# Designing an antibody against a DUF2470 domain protein

The target is a DUF2470 domain-containing protein from Gammaproteobacteria, and the sequence used may cover just one domain. The binding site is a largely helical surface with acidic, histidine and hydrophobic side chains close together.

Target sequence: MAISQEHLAGIISHMNDDHEDALVLYAHAFVDRKDVTSAKLVDLDRDTITLELADGERLIVPVTAPIETAGDAHKVLVAMVKQGREKLAS

The binder is an antibody Fv, made of heavy and light variable domains.

Starting design: VH: QVQLQQSGAELARPGASVKLSCKATGYDLTKYILQWVKQRPGQGMEWIGAIDAGFEVIRYTQKFKGKATLTADKSSSTAFMQLRSLASEDSAVYYCARLSYINGESALDYWGQGTTLTVSS VL: QAVVTQESALTTSPGETVTLTCRSSTGAVTEANKANWVQEKPDHLFTGLIGGTSFRIPGVPARFSGSLIGDKAALTITGAQTEDEAIYFCALRYGPHLVFGGGTKLTVL

Predicted structure:
């Protein structure tokens, strides 16, 4: 993975500060954890993101496309919101 | 070379609507959150809300729900704020500002020049 | 809603160190509030100075620094210059929401 520590910290802060609702959506849609009401992003790699739940449980969520760069991370996380909404609406 | 260029001054009558614009150049509008702020003379600044054009998330302060509508046009790299049912208290200077994450730190790094709105009775 | 409070006005002299503060009505200001400092000069010229409590935005002179002091966020100008005469706003985050202070008018005589 070619994402620097600085870029990774920015992605994590952005998602946690501004998009906690998206993180919860990912848990609901992609790993069927409809019990989740709060989540923090703690890590990501090429194939997964890692969420930390309110009780400290770590939840691994597969991404829907590979993340190789910081630009990929943004695109994939944005796409997953749309994909998750569609999945839950069915 | 990041720049936020806001539309020109507006004069409106009470009850009308206006649509203010904020054109972003030098960066991808969809990668940053854009804030909207109101400043009245002799008063501090009032946060109206924010739009994340990438994640398609819009947030408002309670006072501005129903008053302000934030939108963005990705193809023209322009964000908009529509204000409806204008009244004298809506006379103010309105700013857009970019929220960035630099090394994990959030910063209001670039500001538009402001749009003055005057609502005359 | 939280109220963010700043000094209304402060006066300093060239070469002096001055500290502006930013208080939250909800309790101590912490790193979670991501304090931002913004400078307003005449004709509505706004410039970002500090983000994330202490991160100096690139291009901002090194005499500007941000910190937490006690229960407040602080902007310190070390060796104030006459061009630093301006209004300074702080902004604090509360989740996805942002609240601005009333601004501090800094006079440099």
């Amino acid at each position: 993975m070619a994402i620097s520590q600085e870029h990774l910290a920015g992605i994590i802060s952005h998602m946690n500060d501004d998009h906690e609702d998206a993180l919860v959506l990912y848990a609901h849609a992609f790993v069927d954890r409809k019990d989740v009401t709060s989540a923090k992003l703690v890590d990501l790699d090429r194939d997964t993101i890692t969420l930390e739940l309110a009780d400290g449980e770590r939840l691994i969520v597969p991404v829907t496309a590979p993340i190789e760069t910081a630009g990929d991370a943004h695109k994939v996380l944005v796409a997953m919101v749309k994909q998750g909404r569609e999945k839950l609406a069915s | 070379q990041v720049q936020l260029q806001q539309s020109g001054a507006e004069l409106a009558r009470p009850g009308a609507s206006v649509k203010l614009s904020c054109k972003a150049t030098g960066y991808d509008l969809t990668k940053y959150i854009l804030q909207w702020v109101k400043q009245r003379p002799g008063q501090g600044m009032e946060w109206i809300g924010a739009i994340d054009a990438g994640f398609e998330v819009i947030r408002y302060t309670q006072k501005f729900k129903g008053k302000a509508t934030l939108t963005a046009d990705k193809s023209s790299s322009t964000a908009f704020m529509q204000l409806r049912s204008l009244a004298s208290e809506d006379s103010a200077v309105y700013y857009c500002a970019r929220l960035s994450y630099i090394n994990g730190e959030s910063a209001l790094d670039y500001w538009g020049q402001g749009t003055t709105l005057t609502v005359s009775s | 809603q939280a109220v963010v409070t700043q000094e209304s006005a402060l006066t300093t002299s060239p070469g002096e160190t001055v500290t502006l503060t930013c208080r939250s009505s909800t309790g101590a200001v912490t790193e979670a509030n991501k304090a931002n400092w913004v400078q307003e000069k005449p004709d509505h010229l706004f410039t970002g100075l500090i983000g994330g409590t202490s991160f100096r935005i690139p291009g901002v002179p090194a005499r500007f620094s941000g910190s937490l002091i006690g229960d407040k966020a602080a902007l310190t100008i070390t060796g104030a210059q006459t061009e630093d005469e301006a209004i300074y706003f702080c902004a604090l985050r509360y989740g996805p929401h942002l609240v601005f202070g009333g601004g501090t008018k800094l006079t440099v005589l």

Numbering runs sequentially along each chain and follows no antibody scheme. Binder residues are marked heavy or light, and all others belong to the target.

At the start, heavy Phe55 rests on a mostly hydrophobic target patch formed by Met15, His19, Leu77, Val78 and Val81. Heavy Tyr101 lies along the target helix from Gly10 to Asp18, while light Lys34 and light Arg93 form salt bridges with Asp17 and Asp18, respectively. The heavy CDR-H1 loop meets His74.

Every structure and outcome here is computed, with effects judged by comparing modelled interfaces, and none is measured. Each step mutates the current lead, meaning the best design so far, and is compared with it.

## Step 1: heavy F55L, L99Y and N103K

What happens when heavy F55L in CDR-H2 joins heavy L99Y and N103K in CDR-H3?

Prediction: The variant scores far below the starting design, which remains the lead. Heavy Phe55 filled the hydrophobic patch, heavy Leu99 grazed Asp18, and heavy Asn103 lay against Glu6. The variant has no reliable modelled pose, so its contacts are unknown. Leucine may cover the patch less well than a broad ring, but any of these mutations could be responsible.

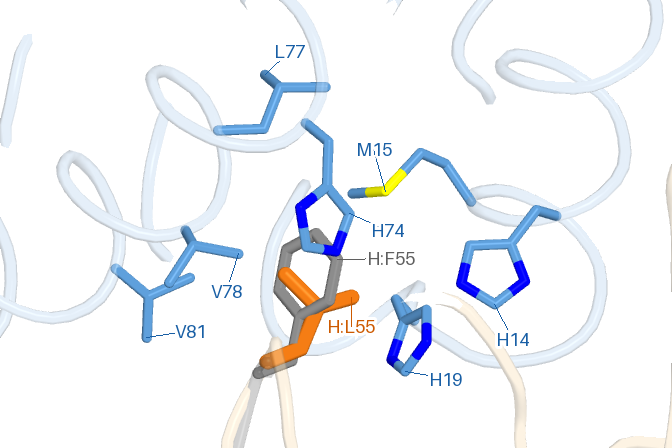
Heavy F55L near Met15, His19, Leu77, Val78 and Val81, with the old side chain gray, the new one orange and target residues blue. Here and below, any dashes link polar atoms that lie close in one sampled model; some don't hold up in repeat predictions, and the text doesn't count them.

## Step 2: light K34H

How does the design respond to light K34H in CDR-L1?

Prediction: The mutation is tolerated, ranking about level, and the lead is unchanged. The lysine's salt bridge with target Asp17 becomes a hydrogen bond from histidine, and heavy Tyr101 stops packing against Asp17. A full positive charge seems unnecessary at this position.

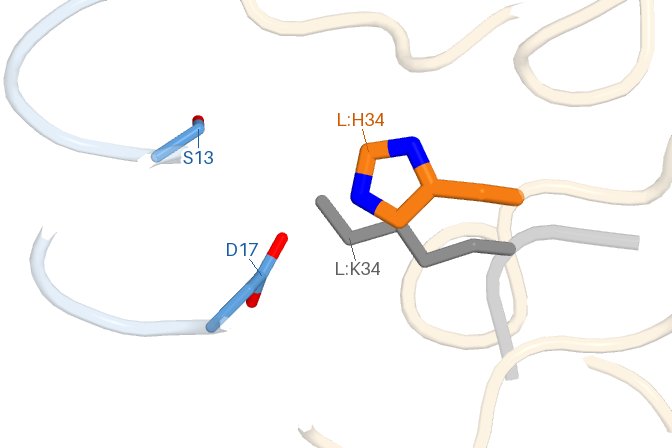
Light K34H beside target Ser13 and Asp17.

## Step 3: heavy D52F and F55Y, light G95L

What follows from heavy D52F and F55Y in CDR-H2, combined with light G95L in CDR-L3?

Prediction: This is a large loss, and nothing is carried forward. Heavy Asp52 hydrogen-bonded to target His19, which a phenylalanine side chain cannot do. Tyrosine at heavy 55 would bring a hydroxyl to the hydrophobic patch, and leucine adds bulk where light Gly95 skimmed Asp17. The variant cannot be placed with confidence, so these remain possible causes only.

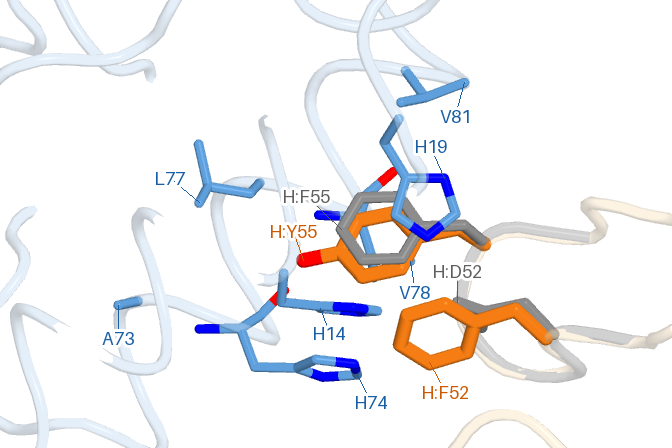
Heavy F55Y and D52F, laid onto the earlier design's pose, near target His14, His19, Leu77, Val78 and Val81.

## Step 4: heavy K31G and V57T, light G95S

Where do heavy K31G in CDR-H1, heavy V57T in CDR-H2 and light G95S leave the design?

Prediction: It ranks lower, so the starting design stays. Heavy Lys31 packed against target His74 and heavy Val57 against His19, but their replacements hardly reach those rings. Light Ser95 remains marginal at Asp17, while light Arg93 gains a hydrogen bond to the Asp17 backbone. Thinner packing on the histidines plausibly outweighs that bond.

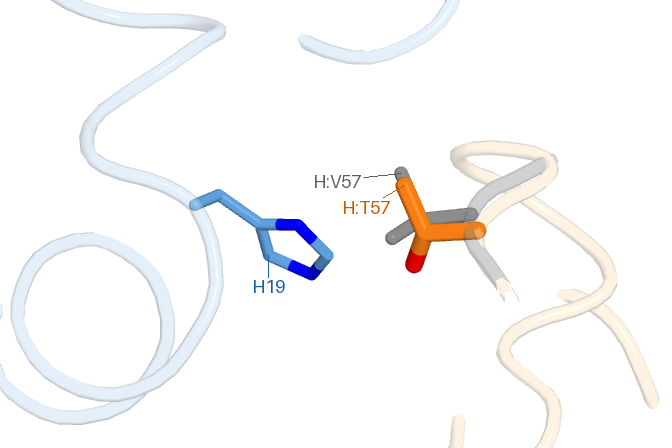
Heavy V57T next to target His19.

## Step 5: heavy K31R

What does heavy K31R do in CDR-H1?

Prediction: It brings a gain and becomes the current lead. Arginine keeps the positive charge and packs against target His74, as lysine did. Its flat guanidinium group may suit the histidine ring better, although the contacts show no clear difference.

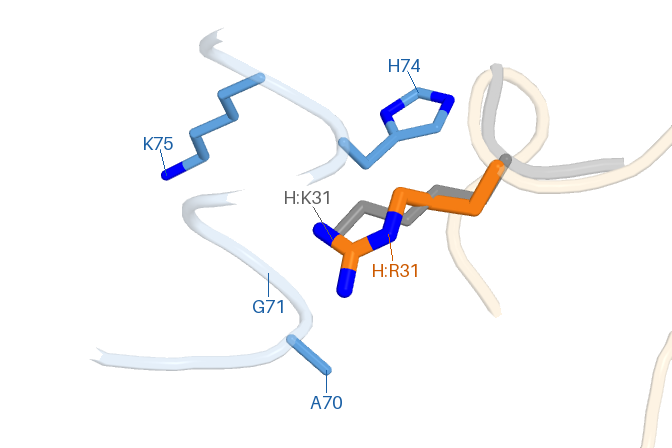
Heavy K31R with target Ala70, Gly71, His74 and Lys75.

## Step 6: heavy N103G and G104R, light R93K

How do heavy N103G and G104R in CDR-H3 fare alongside light R93K in CDR-L3?

Prediction: The combination scores above the current lead, and all its mutations are kept. Heavy 103 trades side-chain packing on target Glu6 for a backbone-to-backbone hydrogen bond with Gly10. Heavy 104 retains its backbone bond to Ser13, and light 93 its salt bridge with Asp18. Glycine may let the loop settle closer to the helix, but this step cannot apportion the credit.

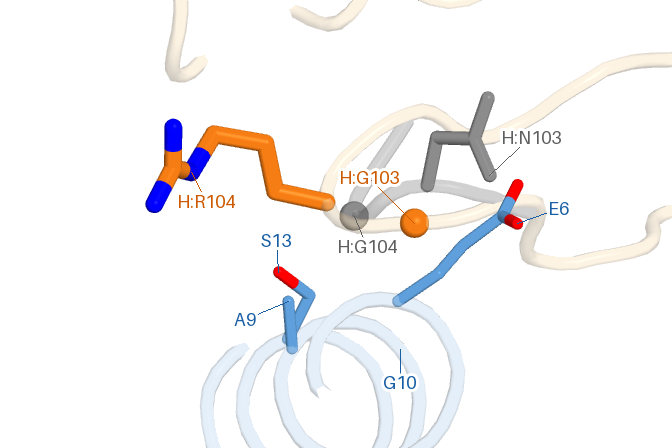
Heavy G104R and N103G beside target Glu6, Ala9, Gly10 and Ser13.

## Step 7: heavy R104G

What if heavy R104G returns this position to glycine?

Prediction: The reversal is damaging, and heavy Arg104 stays. Its backbone hydrogen bond to target Ser13 disappears, leaving only glancing contact with Glu6, Gly10 and Ser13. The bond from heavy Gly103 to Gly10 goes too. Since the starting design bonded to Ser13 with glycine here, the trouble may be that adjacent glycines make the loop too flexible.

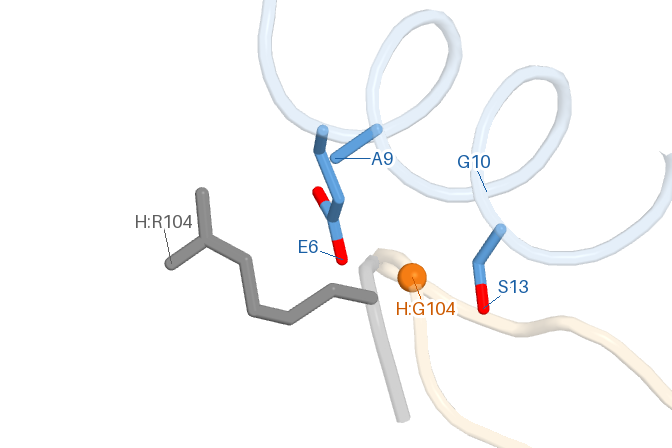
Heavy R104G beside target Glu6, Ala9, Gly10 and Ser13.

## Step 8: light G95D

What is the effect of light G95D in CDR-L3?

Prediction: The variant scores below the current lead and is dropped. Glycine sat at the fringe of target Asp17 and Asp18, and aspartate only brushes Asp17. Repulsion from this acidic pair is a plausible cause, as is the loss of glycine's backbone freedom.

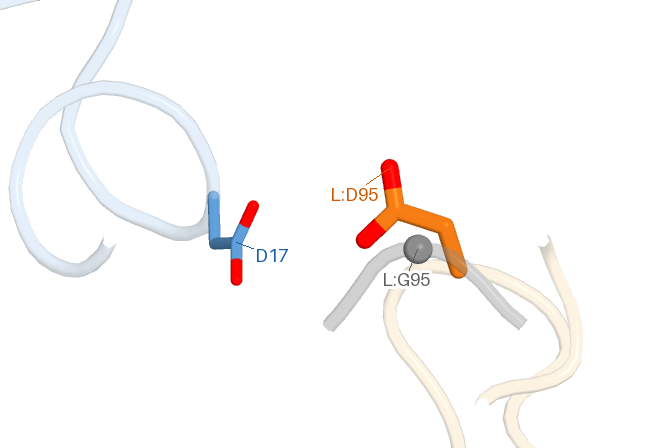
Light G95D near target Asp17, with the old binder laid onto the new pose.

## Step 9: heavy R59H, light P96L

What comes of pairing heavy R59H in CDR-H2 with light P96L in CDR-L3?

Prediction: The result is a loss, and neither is kept. Heavy Arg59 hydrogen-bonded to the backbone of target Asp18, whereas the shorter histidine makes no consistent contact. Light Leu96 packs against Asp18, which proline only grazed. A hydrocarbon beside an acid may be poor compensation for that bond, and removing proline could also loosen the loop.

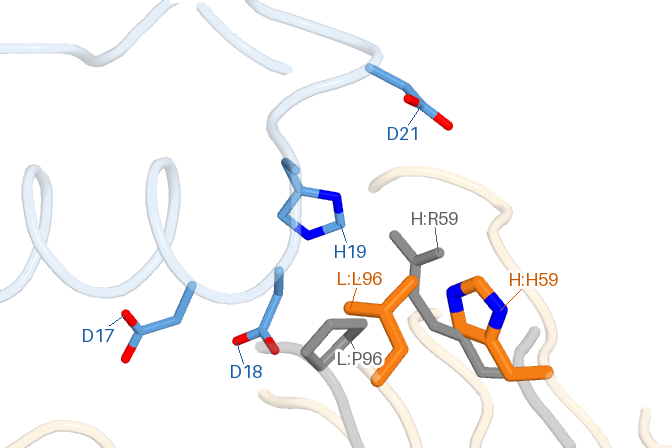
Light P96L and heavy R59H with target Asp17, Asp18, His19 and Asp21.

## Step 10: heavy V57T, light K93R

How does heavy V57T behave together with light K93R?

Prediction: The pair ranks lower, leaving the lead as it is. Threonine packs on target His19 as valine did. Light Arg93 keeps the Asp18 salt bridge and adds a hydrogen bond to the Asp17 backbone, so the contacts do not explain the decline. Heavy V57T also featured in the loss at step 4, but is never tested alone.

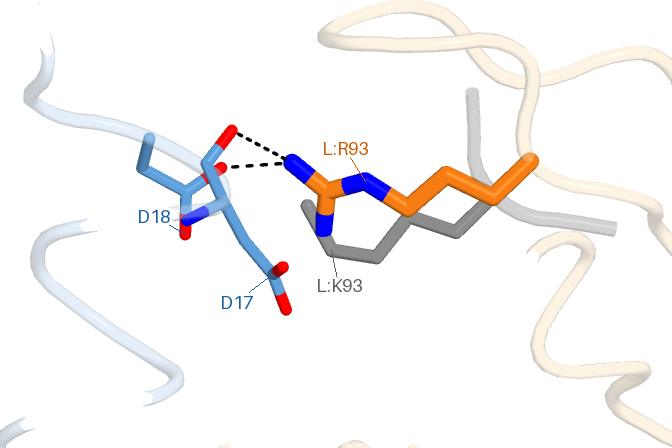
Light K93R facing target Asp17 and Asp18.

## Step 11: heavy F55M

What happens with heavy F55M on its own?

Prediction: It is highly damaging, and heavy Phe55 is retained. Methionine still packs against target Met15, His19, Val78 and Val81, but no longer against Leu77. Heavy Glu56 gains salt bridges with Lys82 and Arg85, yet these do not rescue the design. The patch appears to need the breadth and rigidity of a ring as well as hydrophobicity.

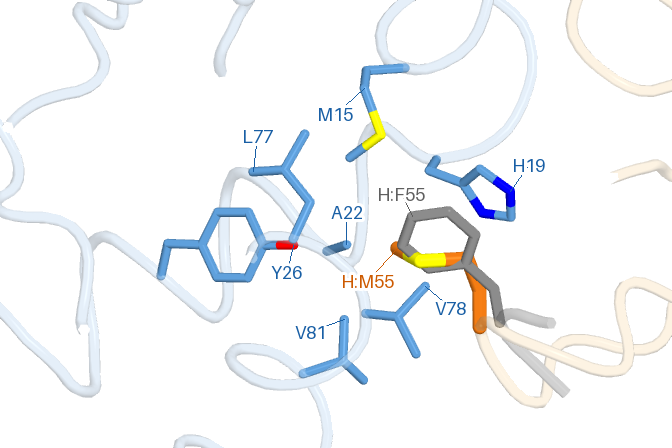
Heavy F55M among target Met15, His19, Leu77, Val78 and Val81.

## Step 12: heavy Y101D

How does heavy Y101D in CDR-H3 compare?

Prediction: It scores far below the current lead and is discarded. Tyrosine packed on target Ser13, His14 and Asp17 and hydrogen-bonded to Asp17 and Asp18. Aspartate loses all of this and merely skims His74. The backbone bonds from heavy Thr30 to His74 and heavy Gly103 to Gly10 also vanish, though heavy Glu56 gains a salt bridge with Arg85. A short acid facing an acidic surface probably unsettles the wider interface.

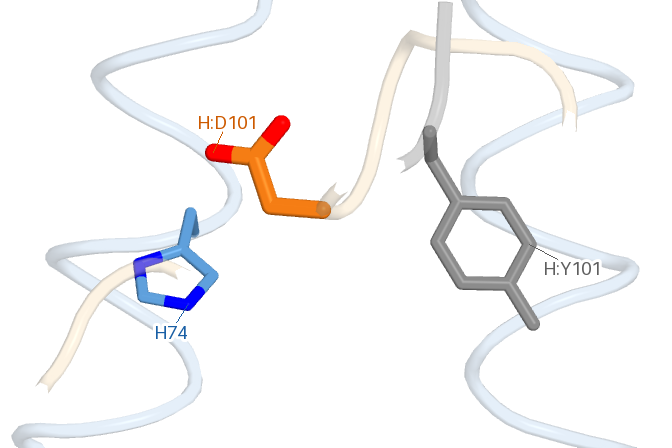
Heavy Y101D near target His74, with the old binder laid onto the new pose.

## Step 13: heavy F55H and I102V

What results from heavy F55H together with heavy I102V in CDR-H3?

Prediction: The variant ranks far lower, so the lead holds. No dependable pose emerges. Heavy Ile102 had only slight contact with target Glu6, whereas heavy Phe55 covered the hydrophobic patch. The smaller, more polar histidine ring is therefore the likelier cause, though it is not isolated here.

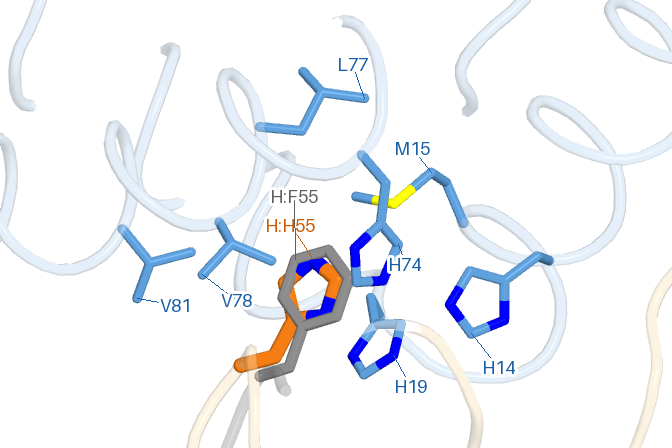
Heavy F55H near target Met15, His19, Leu77, Val78 and Val81.

## Step 14: heavy Y101R

How does the design take heavy Y101R?

Prediction: The loss is large, and heavy Tyr101 stays. Arginine might seem a natural partner for target Asp17 and Asp18, but it keeps neither of tyrosine's bonds to them. It instead hydrogen-bonds to His14 and His74 and packs on His14. With either charge faring badly, this position seems to depend on tyrosine's shape and hydroxyl.

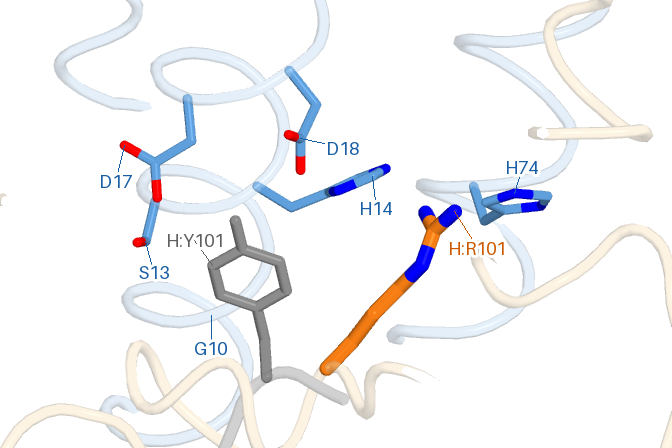
Heavy Y101R with target Ser13, His14, Asp17, Asp18 and His74.

## Step 15: heavy D52T

What does heavy D52T change in CDR-H2?

Prediction: It scores below the current lead and is not adopted. Threonine keeps the packing on target His19 but loses the hydrogen bond, while light Lys93 gains packing on Asp17. The carboxylate is probably the better placed and stronger acceptor for this histidine.

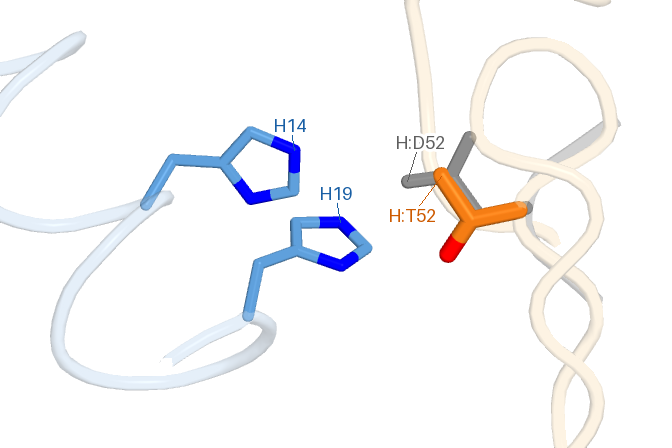
Heavy D52T beside target His14 and His19.

## Step 16: heavy T30S, light K34H

What happens when heavy T30S in CDR-H1 accompanies light K34H?

Prediction: The pair delivers a large gain and becomes the lead. Heavy Ser30 preserves the backbone hydrogen bond to target His74. Light 34 gives up its salt bridge and now hardly meets Asp17, while light Lys93 bridges both Asp17 and Asp18. Removing a neighbouring positive charge may free that lysine to serve both acids. Light K34H was neutral in step 2, when light 93 was arginine, so context may matter, but heavy T30S could also contribute.

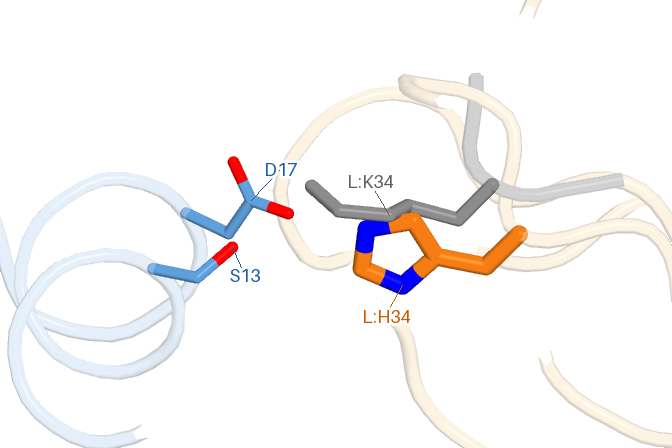
Light K34H with target Ser13 and Asp17.

## The resulting design

The design from step 16 is the best overall, scoring far above the start with a confidently predicted interface. It carries heavy T30S, K31R, N103G and G104R, and light K34H and R93K.

Final design: VH: QVQLQQSGAELARPGASVKLSCKATGYDLSRYILQWVKQRPGQGMEWIGAIDAGFEVIRYTQKFKGKATLTADKSSSTAFMQLRSLASEDSAVYYCARLSYIGRESALDYWGQGTTLTVSS VL: QAVVTQESALTTSPGETVTLTCRSSTGAVTEANHANWVQEKPDHLFTGLIGGTSFRIPGVPARFSGSLIGDKAALTITGAQTEDEAIYFCALKYGPHLVFGGGTKLTVL

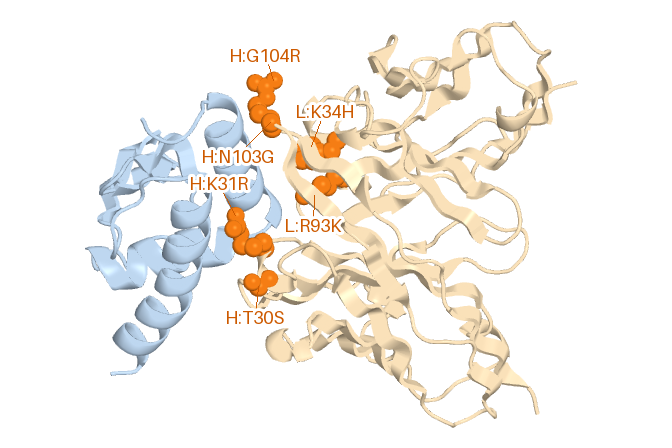
The whole final complex, with the target pale blue, the binder pale orange and side chains that differ from the start as orange spheres.

## What this target wants

The predictions favor two aromatic anchors. Heavy Phe55 covers the patch around target Met15, Leu77, Val78 and Val81, and heavy Tyr101 lies along the helix at Ser13 and His14 while hydrogen-bonding to Asp18. Every variant that replaces either one ranks far lower.

Around the target's histidines, they favor an acceptor at heavy Asp52 for His19, with heavy Val57 packing alongside. Heavy Arg31 suits His74, packing against it and hydrogen-bonding to it in the final model, next to the backbone bond from heavy Ser30.

At target Asp17 and Asp18, the preferred arrangement has light Lys93 bridging both acids, histidine at light 34, and heavy Arg59 reaching the Asp18 backbone. In CDR-H3, heavy Gly103 is favored together with heavy Arg104, whose backbone bonds to Ser13.

The predictions argue against a flexible or polar substitute at heavy 55, a charge at heavy 101, glycines at both heavy 103 and 104, and an acid at light 95. New salt bridges at the edge of the site do not make up for a weakened anchor in these models.